Biochemist: The patch we want on bS20, a small ribosomal subunit protein that binds ribosomal RNA, is awkward. Its helices show mostly alanines, which offer little to grip, and lysines and arginines crowd around them, with Asp45 as an acidic exception. A binder has to find grease, backbone and charge partners on a shallow surface. Here are the sequences, each chain numbered straight through from its first residue.
Target, bS20: MPIIKSAIKRAKQNEVRRKQLLPYRTTMKTMIRRIVDLTKAGKQDEAAKHLAETFKAIDTAAKKNIIHPKNAARKKARVARLVANTQ
Starting antibody Fv, HC and LC: VH: QVQLVQSGGEVKKPGASVKVSCKASGYTSTIFPISWVRQAPGQGLEWMGWIISGVNDTKYAQKVQGRVSMTIDTHTSTANMELRSLRSDDTAVYYCAKGNFGGGSSSSTEGRIVWGQGTTVTVSS VL: DVVMTQSPLSLPVTLGQPASISCRSSQSLVNSYGINFLSWFQQRPGQSPRRLIYKASNRDSGVPDRFSGSGSGTDFTLKISRVEAEDVGVYYCMQTIQAPQTFGGGTKVEIK

In silico complex, binder last:
């Protein structure tokens, strides 16, 4: 059954791809959460030290098609507003 | 040491536009707001809006929403505020300020507020 | 918008005596972590504004220790323990918890 073998191959390829992308998704989420936690604690100057690497993590997730480029732009704007004291 | 130098004073007629510039004389590699604050003669301070450098996110006060545009040219380290459809009650000194009005750092220039010298805009017929 | 109300509007003081300025907000300025986003600014005659206090009670760099801020939620106070001639000017509170950020109407401090 060529169709059944083709479906099995695609399922395996999808799982490999998911595992390859998970570290990028997890890194982005961790970096954003750190900014959120620091700014909620009133540590905007400490949060600002992590902005560059957080932006890099968001942009990398967009390059890997984990998130849409518009979603990446919204995430970067949100973390910048948190560091600027806007909640 | 960062300094903000604003463009010179202007006299405008009602209905015209004005563009006030604010040039930073130092290195500005981090994310921070550039705020615009105005003060009419004999009156208090009025927050007009801000632009957050790096992401160019803007917020404007309701009173000027729709008439104001704030931009940053990172190549020249210059922030611009354009106010359109001027009215006589737009007569004021316009200040730019770099930094987070609500935050701070005990040792960092990133937390220090730096103000421009002010630009007088007079709107009269 | 958050409305900021200051009192008094005018505060004549004797040199060397204390001064106290009140600020009230129409909404709470405290976040879920207990941080109050209230700043105090000074504007001397003919000068640009200068921040004195941020997050209700933290003095900015270079601000003399005779200036202190206190309060939480909606009620805040700026105190000058001993007024000096250089303290003449207008003082503004400002909420920084949300944009649009908003100033109080100002309190003019002058020597009598």
């Amino acid at each position: 059954m060529p169709i059944i073998k083709s479906a099995i191959k695609r399922a395996k390829q999808n799982e490999v791809r998911r595992k390859q992308l998970l570290p990028y998704r997890t890194t982005m989420k961790t970096m954003i959460r750190r900014i959120v936690d620091l700014t909620k604690a009133g540590k905007q100057d400490e949060a600002a030290k992590h902005l560059a690497e957080t932006f890099k993590a968001i942009d990398t997730a967009a390059k890997k098609n984990i998130i849409h480029p518009k979603n990446a732009a919204r995430k970067k704007a949100r973390v910048a507003r948190l560091v600027a004291n806007t909640q | 040491q960062v300094q903000l130098v604003q463009s010179g004073g202007e006299v405008k007629k009602p209905g015209a536009s004005v563009k006030v510039s604010c040039k930073a004389s130092g290195y500005t590699s981090t994310i921070f707001p550039i705020s615009w604050v105005r003060q009419a003669p004999g009156q208090g301070l009025e927050w007009m809006g801000w632009i957050i450098s790096g992401v160019n996110d803007t917020k404007y006060a309701q009173k000027v929403q729709g008439r104001v545009s704030m931009t940053i040219d990172t190549h020249t380290s210059t922030a611009n505020m354009e106010l359109r459809s001027l009215r006589s009650d737009d007569t004021a000194v316009y200040y730019c300020a770099k930094g987070n009005f609500g935050g701070g750092s005990s040792s960092s220039t990133e937390g220090r507020i730096v103000w421009g010298q002010g630009t007088t805009v007079t709107v009269s017929s | 918008d958050v409305v900021m109300t200051q009192s008094p509007l005018s505060l004549p003081v004797t040199l060397g005596q204390p001064a106290s300025i009140s600020c009230r907000s129409s909404q709470s300025l405290v976040n879920s972590y207990g941080i109050n986003f209230l700043s105090w600014f000074q504007q001397r005659p003919g000068q640009s504004p200068r921040r004195l206090i941020y997050k209700a009670s933290n003095r900015d760099s270079g601000v003399p220790d005779r200036f202190s801020g206190s309060g939480s939620g909606t009620d805040f106070t700026l105190k000058i323990s001993r007024v000096e001639a250089e303290d003449v000017g207008v003082y503004y509170c400002m909420q920084t918890i949300q944009a649009p950020q908003t100033f109080g109407g100002g309190t003019k401090v002058e020597i009598k």

Structural biologist: One caution first: the structures and the verdicts on binding are all computed, and none comes from an experiment. Each round changes the current template, and a variant replaces it only if it is predicted to be better.

Biochemist: Start with tyrosine in place of HC Pro33, in CDR-H1. The proline rests against target Ala84. What does the larger ring do?

Structural biologist: Predicted affinity holds level, so the template stays. Tyr33 keeps Ala84 and adds Gln87, but the pose shifts: HC Trp50 leaves Thr86, and HC Asn100 loses its hydrogen bond to the Val83 backbone. The gains and losses probably offset each other.

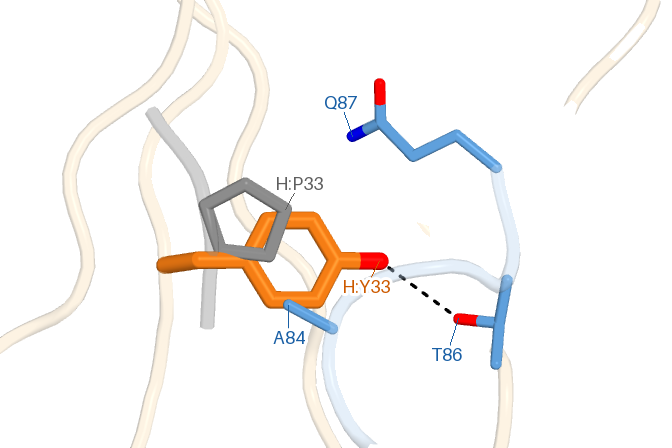
Tyrosine (orange) in place of HC Pro33 (gray), with target Ala84, Thr86 and Gln87 in blue. Only one of the repeated predictions is pictured each time, with dashes for its possible hydrogen bonds; some don't hold up in repeat predictions, and the text doesn't count them.

Biochemist: Now a pair: tyrosine in place of HC Phe32 in CDR-H1, and arginine in place of LC Gln101 in CDR-L3. Neither original residue has a lasting target contact.

Structural biologist: The calculation sees no real difference, and the template is kept. HC Tyr32 still touches nothing, while LC Arg101 only grazes Ala84, Asn85 and Thr86. Such slight contact probably adds little.

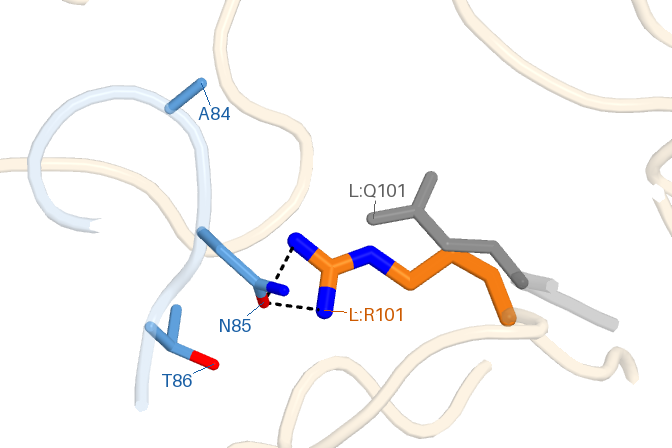
Arginine in place of LC Gln101, near target Ala84, Asn85 and Thr86.

Biochemist: Three mutations together: aspartate in place of HC Asn100, phenylalanine in place of HC Gly102, and arginine in place of LC Asn31. HC Asn100 bonds to the Val83 backbone and lies against Ala84 and Asn85, Gly102 brushes Asn85, and LC Asn31 bonds to the Lys40 backbone.

Structural biologist: This one comes out behind in the prediction, and the template stands. The model gives no reliable placement for the new side chains, so no single change can be blamed. Two asparagine hydrogen bonds to target backbone are at stake, which may matter.

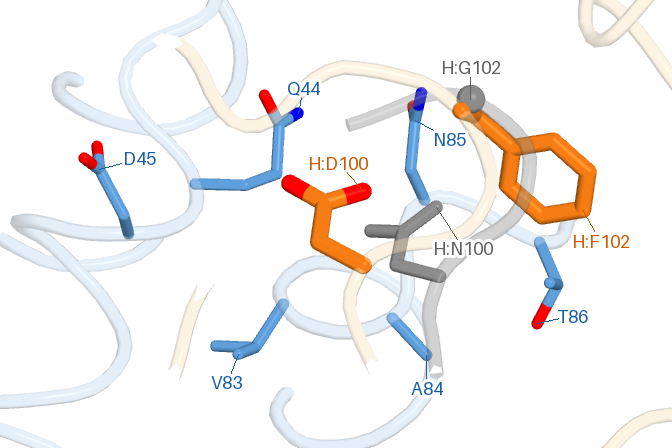
Aspartate in place of HC Asn100 and phenylalanine in place of HC Gly102, with target Gln44, Asp45, Val83, Ala84, Asn85 and Thr86.

Biochemist: What about valine in place of LC Ile35? That CDR-L1 isoleucine sits on Ala41 and Gly42.

Structural biologist: The modelled interaction is neither stronger nor weaker, and the template is unchanged. Valine covers the same two residues, presumably because it is also hydrophobic and only slightly smaller.

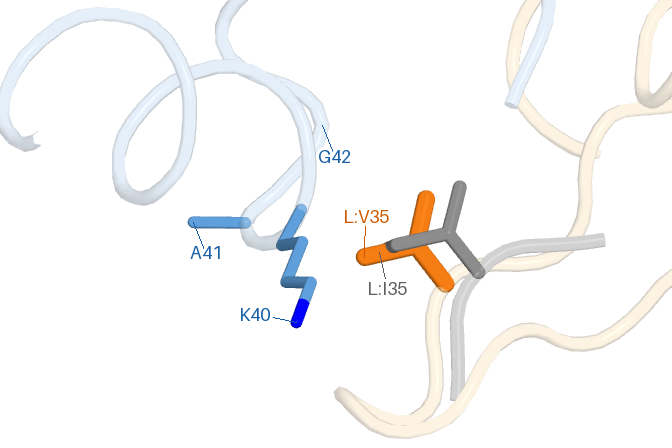
Valine in place of LC Ile35, beside target Lys40, Ala41 and Gly42.

Biochemist: Leucine in place of LC Ile97, then. This CDR-L3 residue lies at the fringe, skimming Asn85 and Gln87.

Structural biologist: Predicted affinity stays about where it is, as does the template. Leu97 skims the same residues plus Thr86, and neighboring LC Thr96 gains a hydrogen bond to Asn85. Leucine and isoleucine are the same size and equally greasy, so a small effect is unsurprising.

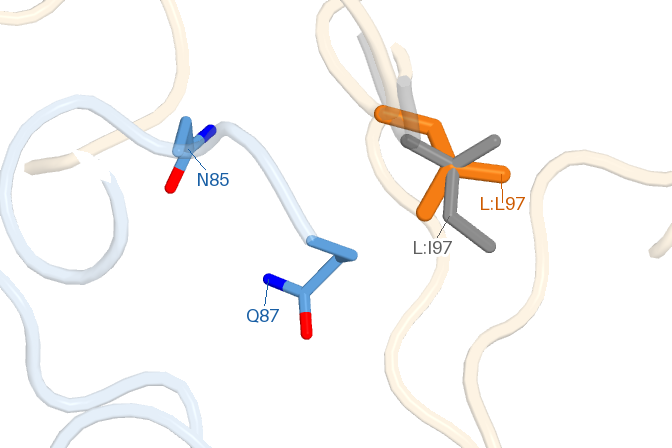
Leucine in place of LC Ile97, near target Asn85 and Gln87.

Biochemist: Back to HC Asn100 in CDR-H3, with its bond to the Val83 backbone. Here tyrosine replaces it, alone.

Structural biologist: It is neither favored nor disfavored by the calculation, so the template remains. Tyr100 lies against Ala48, Val83 and Ala84, but the backbone bond disappears, as does LC Lys55's bond to Gln44. Hydrophobic contact seems to be traded for polar contact.

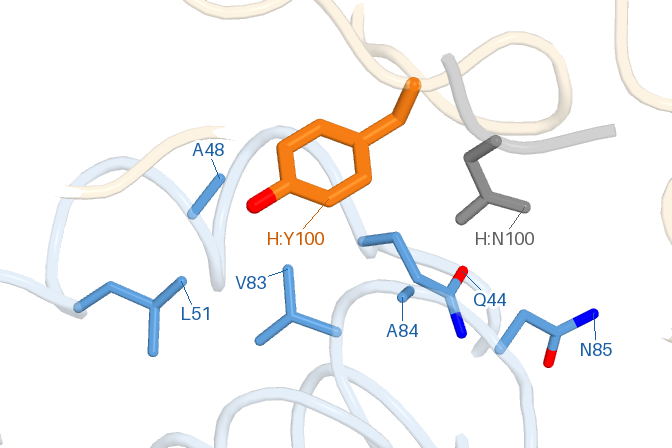
Tyrosine in place of HC Asn100, with target Gln44, Ala48, Leu51, Val83, Ala84 and Asn85.

Biochemist: Another trio: arginine in place of HC Val55 in CDR-H2, asparagine in place of HC Gly103 in CDR-H3, and glutamate in place of LC Tyr33 in CDR-L1. Val55 nestles among Phe55, Lys76, Ala77 and Ala80, Gly103 skims Asn85, and LC Tyr33 covers Lys40 and Ala41.

Structural biologist: The modelled interaction gets much weaker, and the template stays put. The new contacts can't be read with confidence, and the three effects can't be separated. Two swaps put a charge where an uncharged side chain made broad contact, a plausible cost.

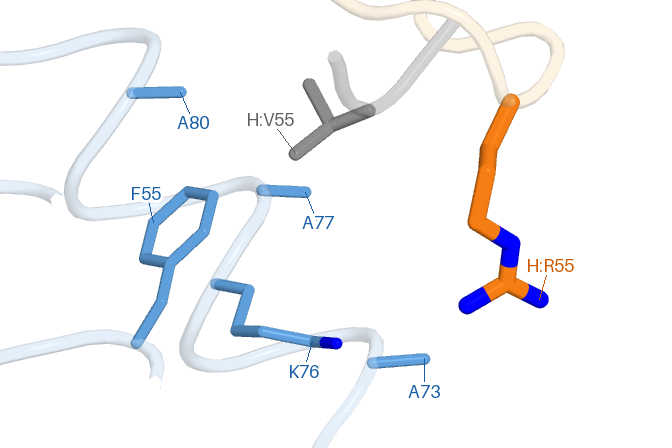
Arginine in place of HC Val55, laid onto the earlier design's pose, with target Phe55, Ala73, Lys76, Ala77 and Ala80.

Biochemist: And a gentler change at LC Tyr33, phenylalanine, together with threonine in place of LC Ile97?

Structural biologist: The pair is predicted to bind about as well as the template, which is retained. Phe33 still covers Lys40 and Ala41, and Thr97 stays at the fringe. The tyrosine's hydroxyl seems dispensable; the ring does the covering.

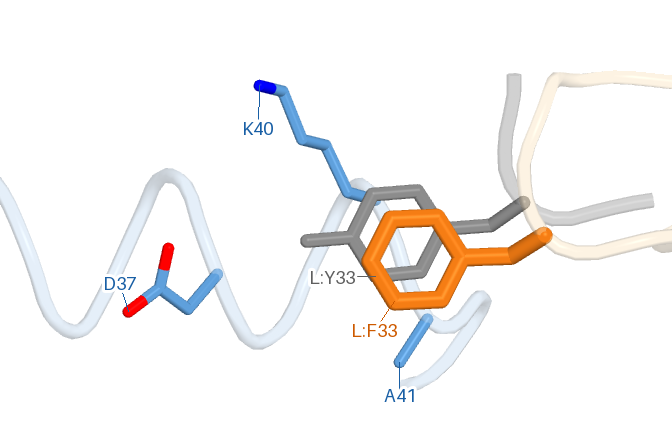
Phenylalanine in place of LC Tyr33, with target Asp37, Lys40 and Ala41.

Biochemist: Next, methionine in place of HC Gly102, histidine in place of LC Tyr33, and arginine in place of LC Thr96. Gly102 and Thr96 both just brush Asn85.

Structural biologist: On balance, nothing changes in predicted affinity, and the template persists. Arg96 bonds to the backbone of Ala84 and Asn85, Met102 grazes Gly42, Gln44 and Asn85, and His33 keeps only Lys40. Meanwhile HC Trp50 and HC Asn100 both leave Ala84, which may cancel the gain.

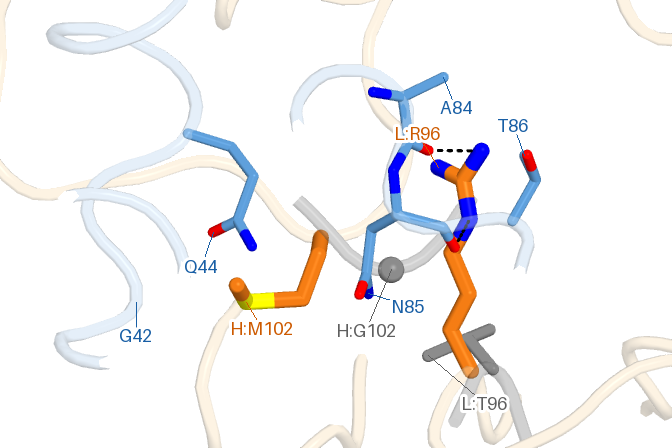
Arginine in place of LC Thr96 and methionine in place of HC Gly102, with target Gly42, Gln44, Ala84, Asn85 and Thr86.

Biochemist: Glutamine in place of HC Gly103, with asparagine in place of LC Phe37. That CDR-L1 phenylalanine lies against Asn85.

Structural biologist: The pair is expected to reduce affinity, so the template carries on. Neither new side chain is placed dependably. Losing the aromatic ring at LC 37 is a reasonable suspect, but glutamine could share the blame.

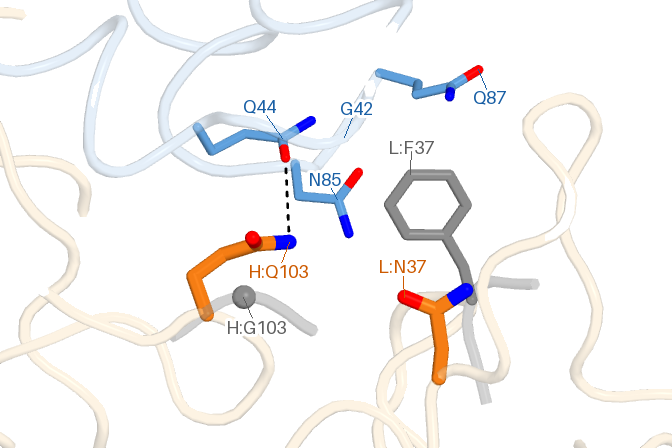
Glutamine in place of HC Gly103 and asparagine in place of LC Phe37, with target Gly42, Gln44, Asn85 and Gln87.

Biochemist: A single mutation now: aspartate in place of LC Asn31, the residue that bonds to the Lys40 backbone.

Structural biologist: Predicted affinity decreases, and the template is untouched. With only one mutation, the loss belongs to this position. The new pose is too uncertain to show why, though aspartate lacks asparagine's amide, which may be what the backbone bond needs.

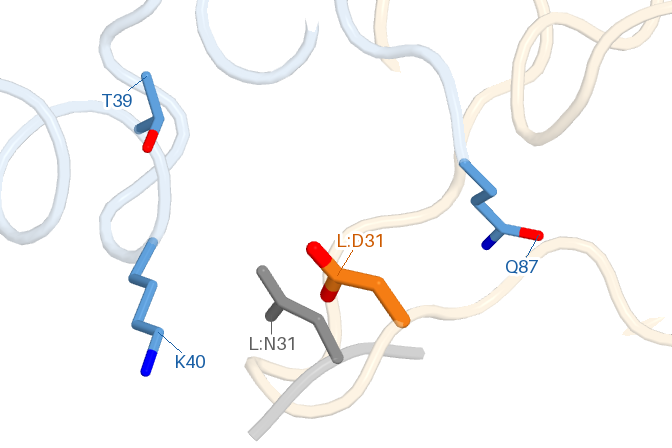
Aspartate in place of LC Asn31, near target Thr39, Lys40 and Gln87.

Biochemist: Serine in place of HC Val55, joined by leucine in place of LC Ile97?

Structural biologist: The combination is disfavored by the calculation, and the template holds. The contacts aren't resolved. Leu97 alone is neutral in an earlier round, so suspicion falls on Ser55, a small polar side chain in a greasy spot, though the pair isn't fully separated.

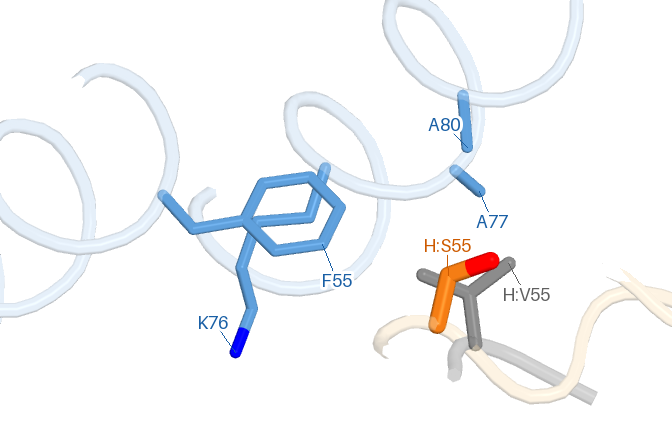
Serine in place of HC Val55, with target Phe55, Lys76, Ala77 and Ala80.

Biochemist: Serine in place of HC Asn100, plus tyrosine in place of LC Phe37?

Structural biologist: This pair comes out ahead in the prediction and becomes the new template. Ser100 bonds to the Ala84 backbone instead of Val83's, and Tyr37 keeps Asn85 while adding a hydrogen bond to Gln44. Tyrosine's hydroxyl probably allows that bond, but the credit belongs to the pair.

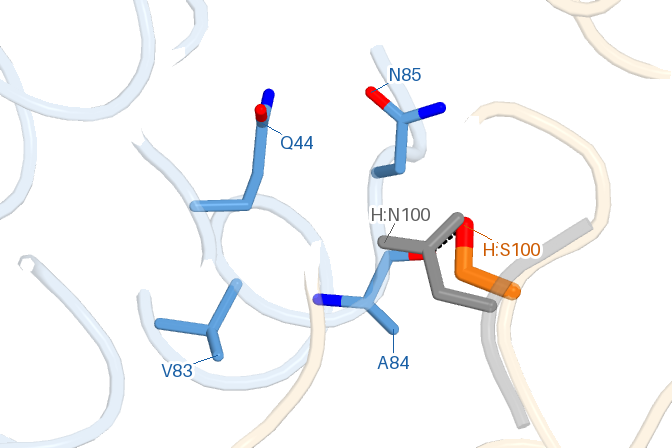
Serine in place of HC Asn100, with target Gln44, Val83, Ala84 and Asn85.

Biochemist: On that template, leucine replaces HC Ile31, tryptophan replaces HC Asp57, and isoleucine replaces HC Ser105. Ile31 contacts Leu51 and Phe55, Asp57 forms a salt bridge with Arg81, and Ser105 hydrogen-bonds to Asp45.

Structural biologist: The trio is expected to bind less well, so the template with Ser100 and Tyr37 stays. No new contact is modelled reliably. Tryptophan can't make a salt bridge and isoleucine's side chain can't hydrogen-bond, so lost polar contacts are a likely factor.

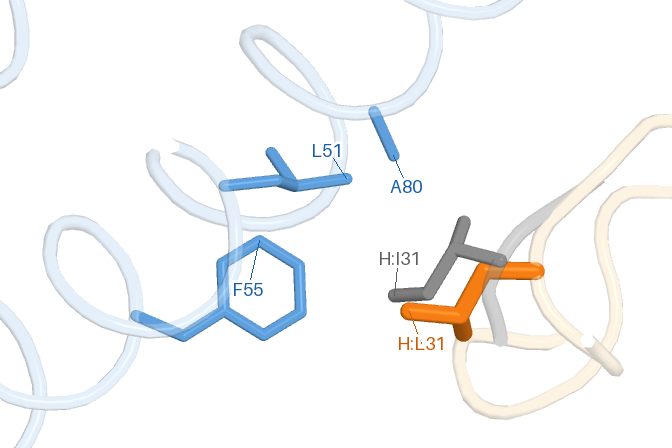
Leucine in place of HC Ile31, laid onto the earlier design's pose, with target Leu51, Phe55 and Ala80.

Biochemist: Arginine in place of HC Pro33, glycine in place of HC Asp57, and asparagine in place of HC Ser107, which has no steady contact?

Structural biologist: The modelled interaction gets weaker; the template is kept. The placements are again unclear and the effects are merged. Glycine has no side chain to pair with Arg81, which probably hurts.

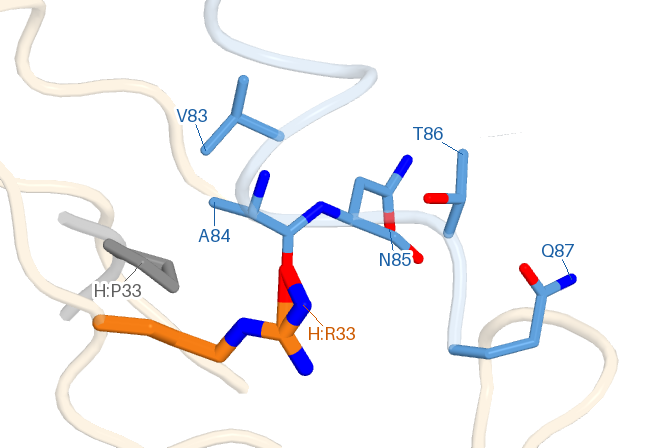
Arginine in place of HC Pro33, with target Val83, Ala84, Asn85, Thr86 and Gln87.

Biochemist: Leucine in place of HC Ile31 again, now with aspartate in place of HC Ser106, which lacks a steady contact, and tryptophan in place of LC Tyr33.

Structural biologist: Predicted affinity falls, and the template survives. Leu31 keeps both its contacts. Asp106 pairs with Lys49 but also crowds Asp45, a like charge that may cost something. Trp33 drops Ala41, and LC Asn31 loses its backbone bond.

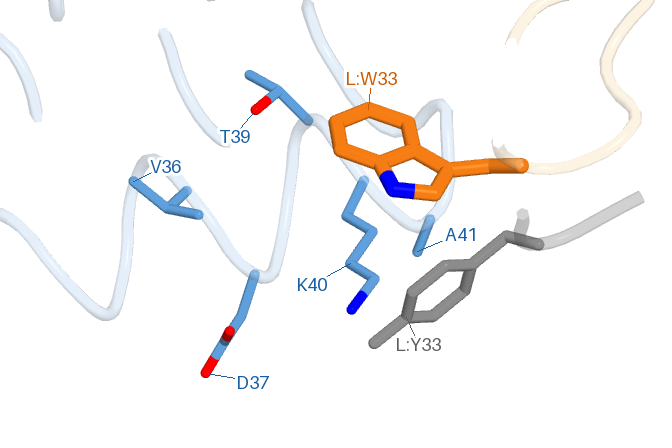
Tryptophan in place of LC Tyr33, with target Val36, Asp37, Thr39, Lys40 and Ala41.

Biochemist: Asparagine in place of HC Gly111, late in CDR-H3, where the glycine has no steady contact.

Structural biologist: This single mutation is favored by the calculation, and Asn111 joins the template. Yet it only grazes Asp45, while neighboring HC Glu110 settles against the same residue. Those contacts don't explain the gain.

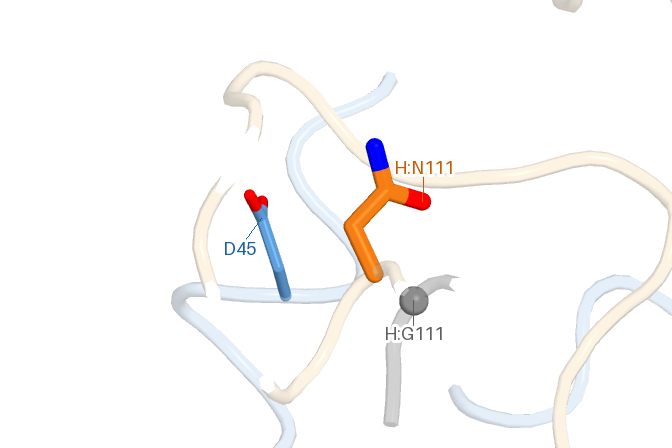
Asparagine in place of HC Gly111, near target Asp45.

Biochemist: Tyrosine in place of HC Pro33 returns, with leucine in place of HC Phe101 and arginine in place of LC Gln101. In this template Phe101 has no steady contact and Gln101 just brushes Asn85.

Structural biologist: The trio is expected to enhance affinity, and it is carried forward. Tyr33 meets Ala84 and hydrogen-bonds to Gln87, Leu101 reaches Ala80, Val83 and Ala84, and Arg101 bonds to the backbone of Ala84 and Gln87. The pose shifts too, so the gain is shared; Leu101 plausibly suits that greasy strip.

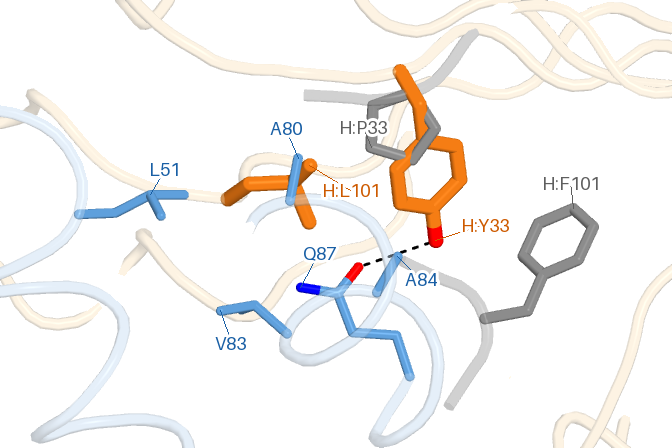
Leucine in place of HC Phe101 and tyrosine in place of HC Pro33, the old binder laid onto the new pose, with target Leu51, Ala80, Val83, Ala84 and Gln87.

Biochemist: Which design finishes on top, and by how much?

Structural biologist: That one, with HC Tyr33, Ser100, Leu101 and Asn111 and LC Tyr37 and Arg101. Its predicted affinity is far better than the starting design's, though confidence in the modelled interface is only moderate.
Final antibody Fv, HC and LC: VH: QVQLVQSGGEVKKPGASVKVSCKASGYTSTIFYISWVRQAPGQGLEWMGWIISGVNDTKYAQKVQGRVSMTIDTHTSTANMELRSLRSDDTAVYYCAKGSLGGGSSSSTENRIVWGQGTTVTVSS VL: DVVMTQSPLSLPVTLGQPASISCRSSQSLVNSYGINYLSWFQQRPGQSPRRLIYKASNRDSGVPDRFSGSGSGTDFTLKISRVEAEDVGVYYCMQTIQAPRTFGGGTKVEIK

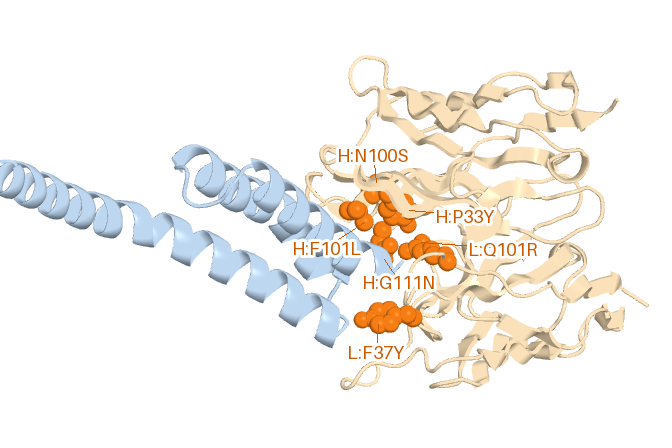
The whole final complex, target in pale blue and binder in pale orange, with the side chains that differ from the start as orange spheres.

Biochemist: So what does this target want from a binder?

Structural biologist: The predictions favor hydrophobic side chains over the alanine-rich helices: HC Ile31, Val55 and Leu101. At HC 55, both polar replacements sit in losing combinations. LC 33 and LC 37 favor aromatic rings, though tryptophan at LC 33 appears in a losing trio.

Biochemist: And the polar positions?

Structural biologist: Keep LC Asn31 for the Lys40 backbone; aspartate there loses on its own. Keep HC Asp57 opposite Arg81, since both replacements fall in losing trios. LC Arg101 and HC Tyr33 reach the Ala84 to Gln87 end, but each is neutral in an earlier round and gains only in company. HC Asn111 helps alone, for reasons the contacts don't show.

Biochemist: What should be avoided?

Structural biologist: Charge or small polar groups at HC 55, loss of the acid at HC 57, and, more tentatively, extra negative charge near Asp45. LC 35 and LC 97 tolerate similar hydrophobic residues, so changes there are predicted to matter little.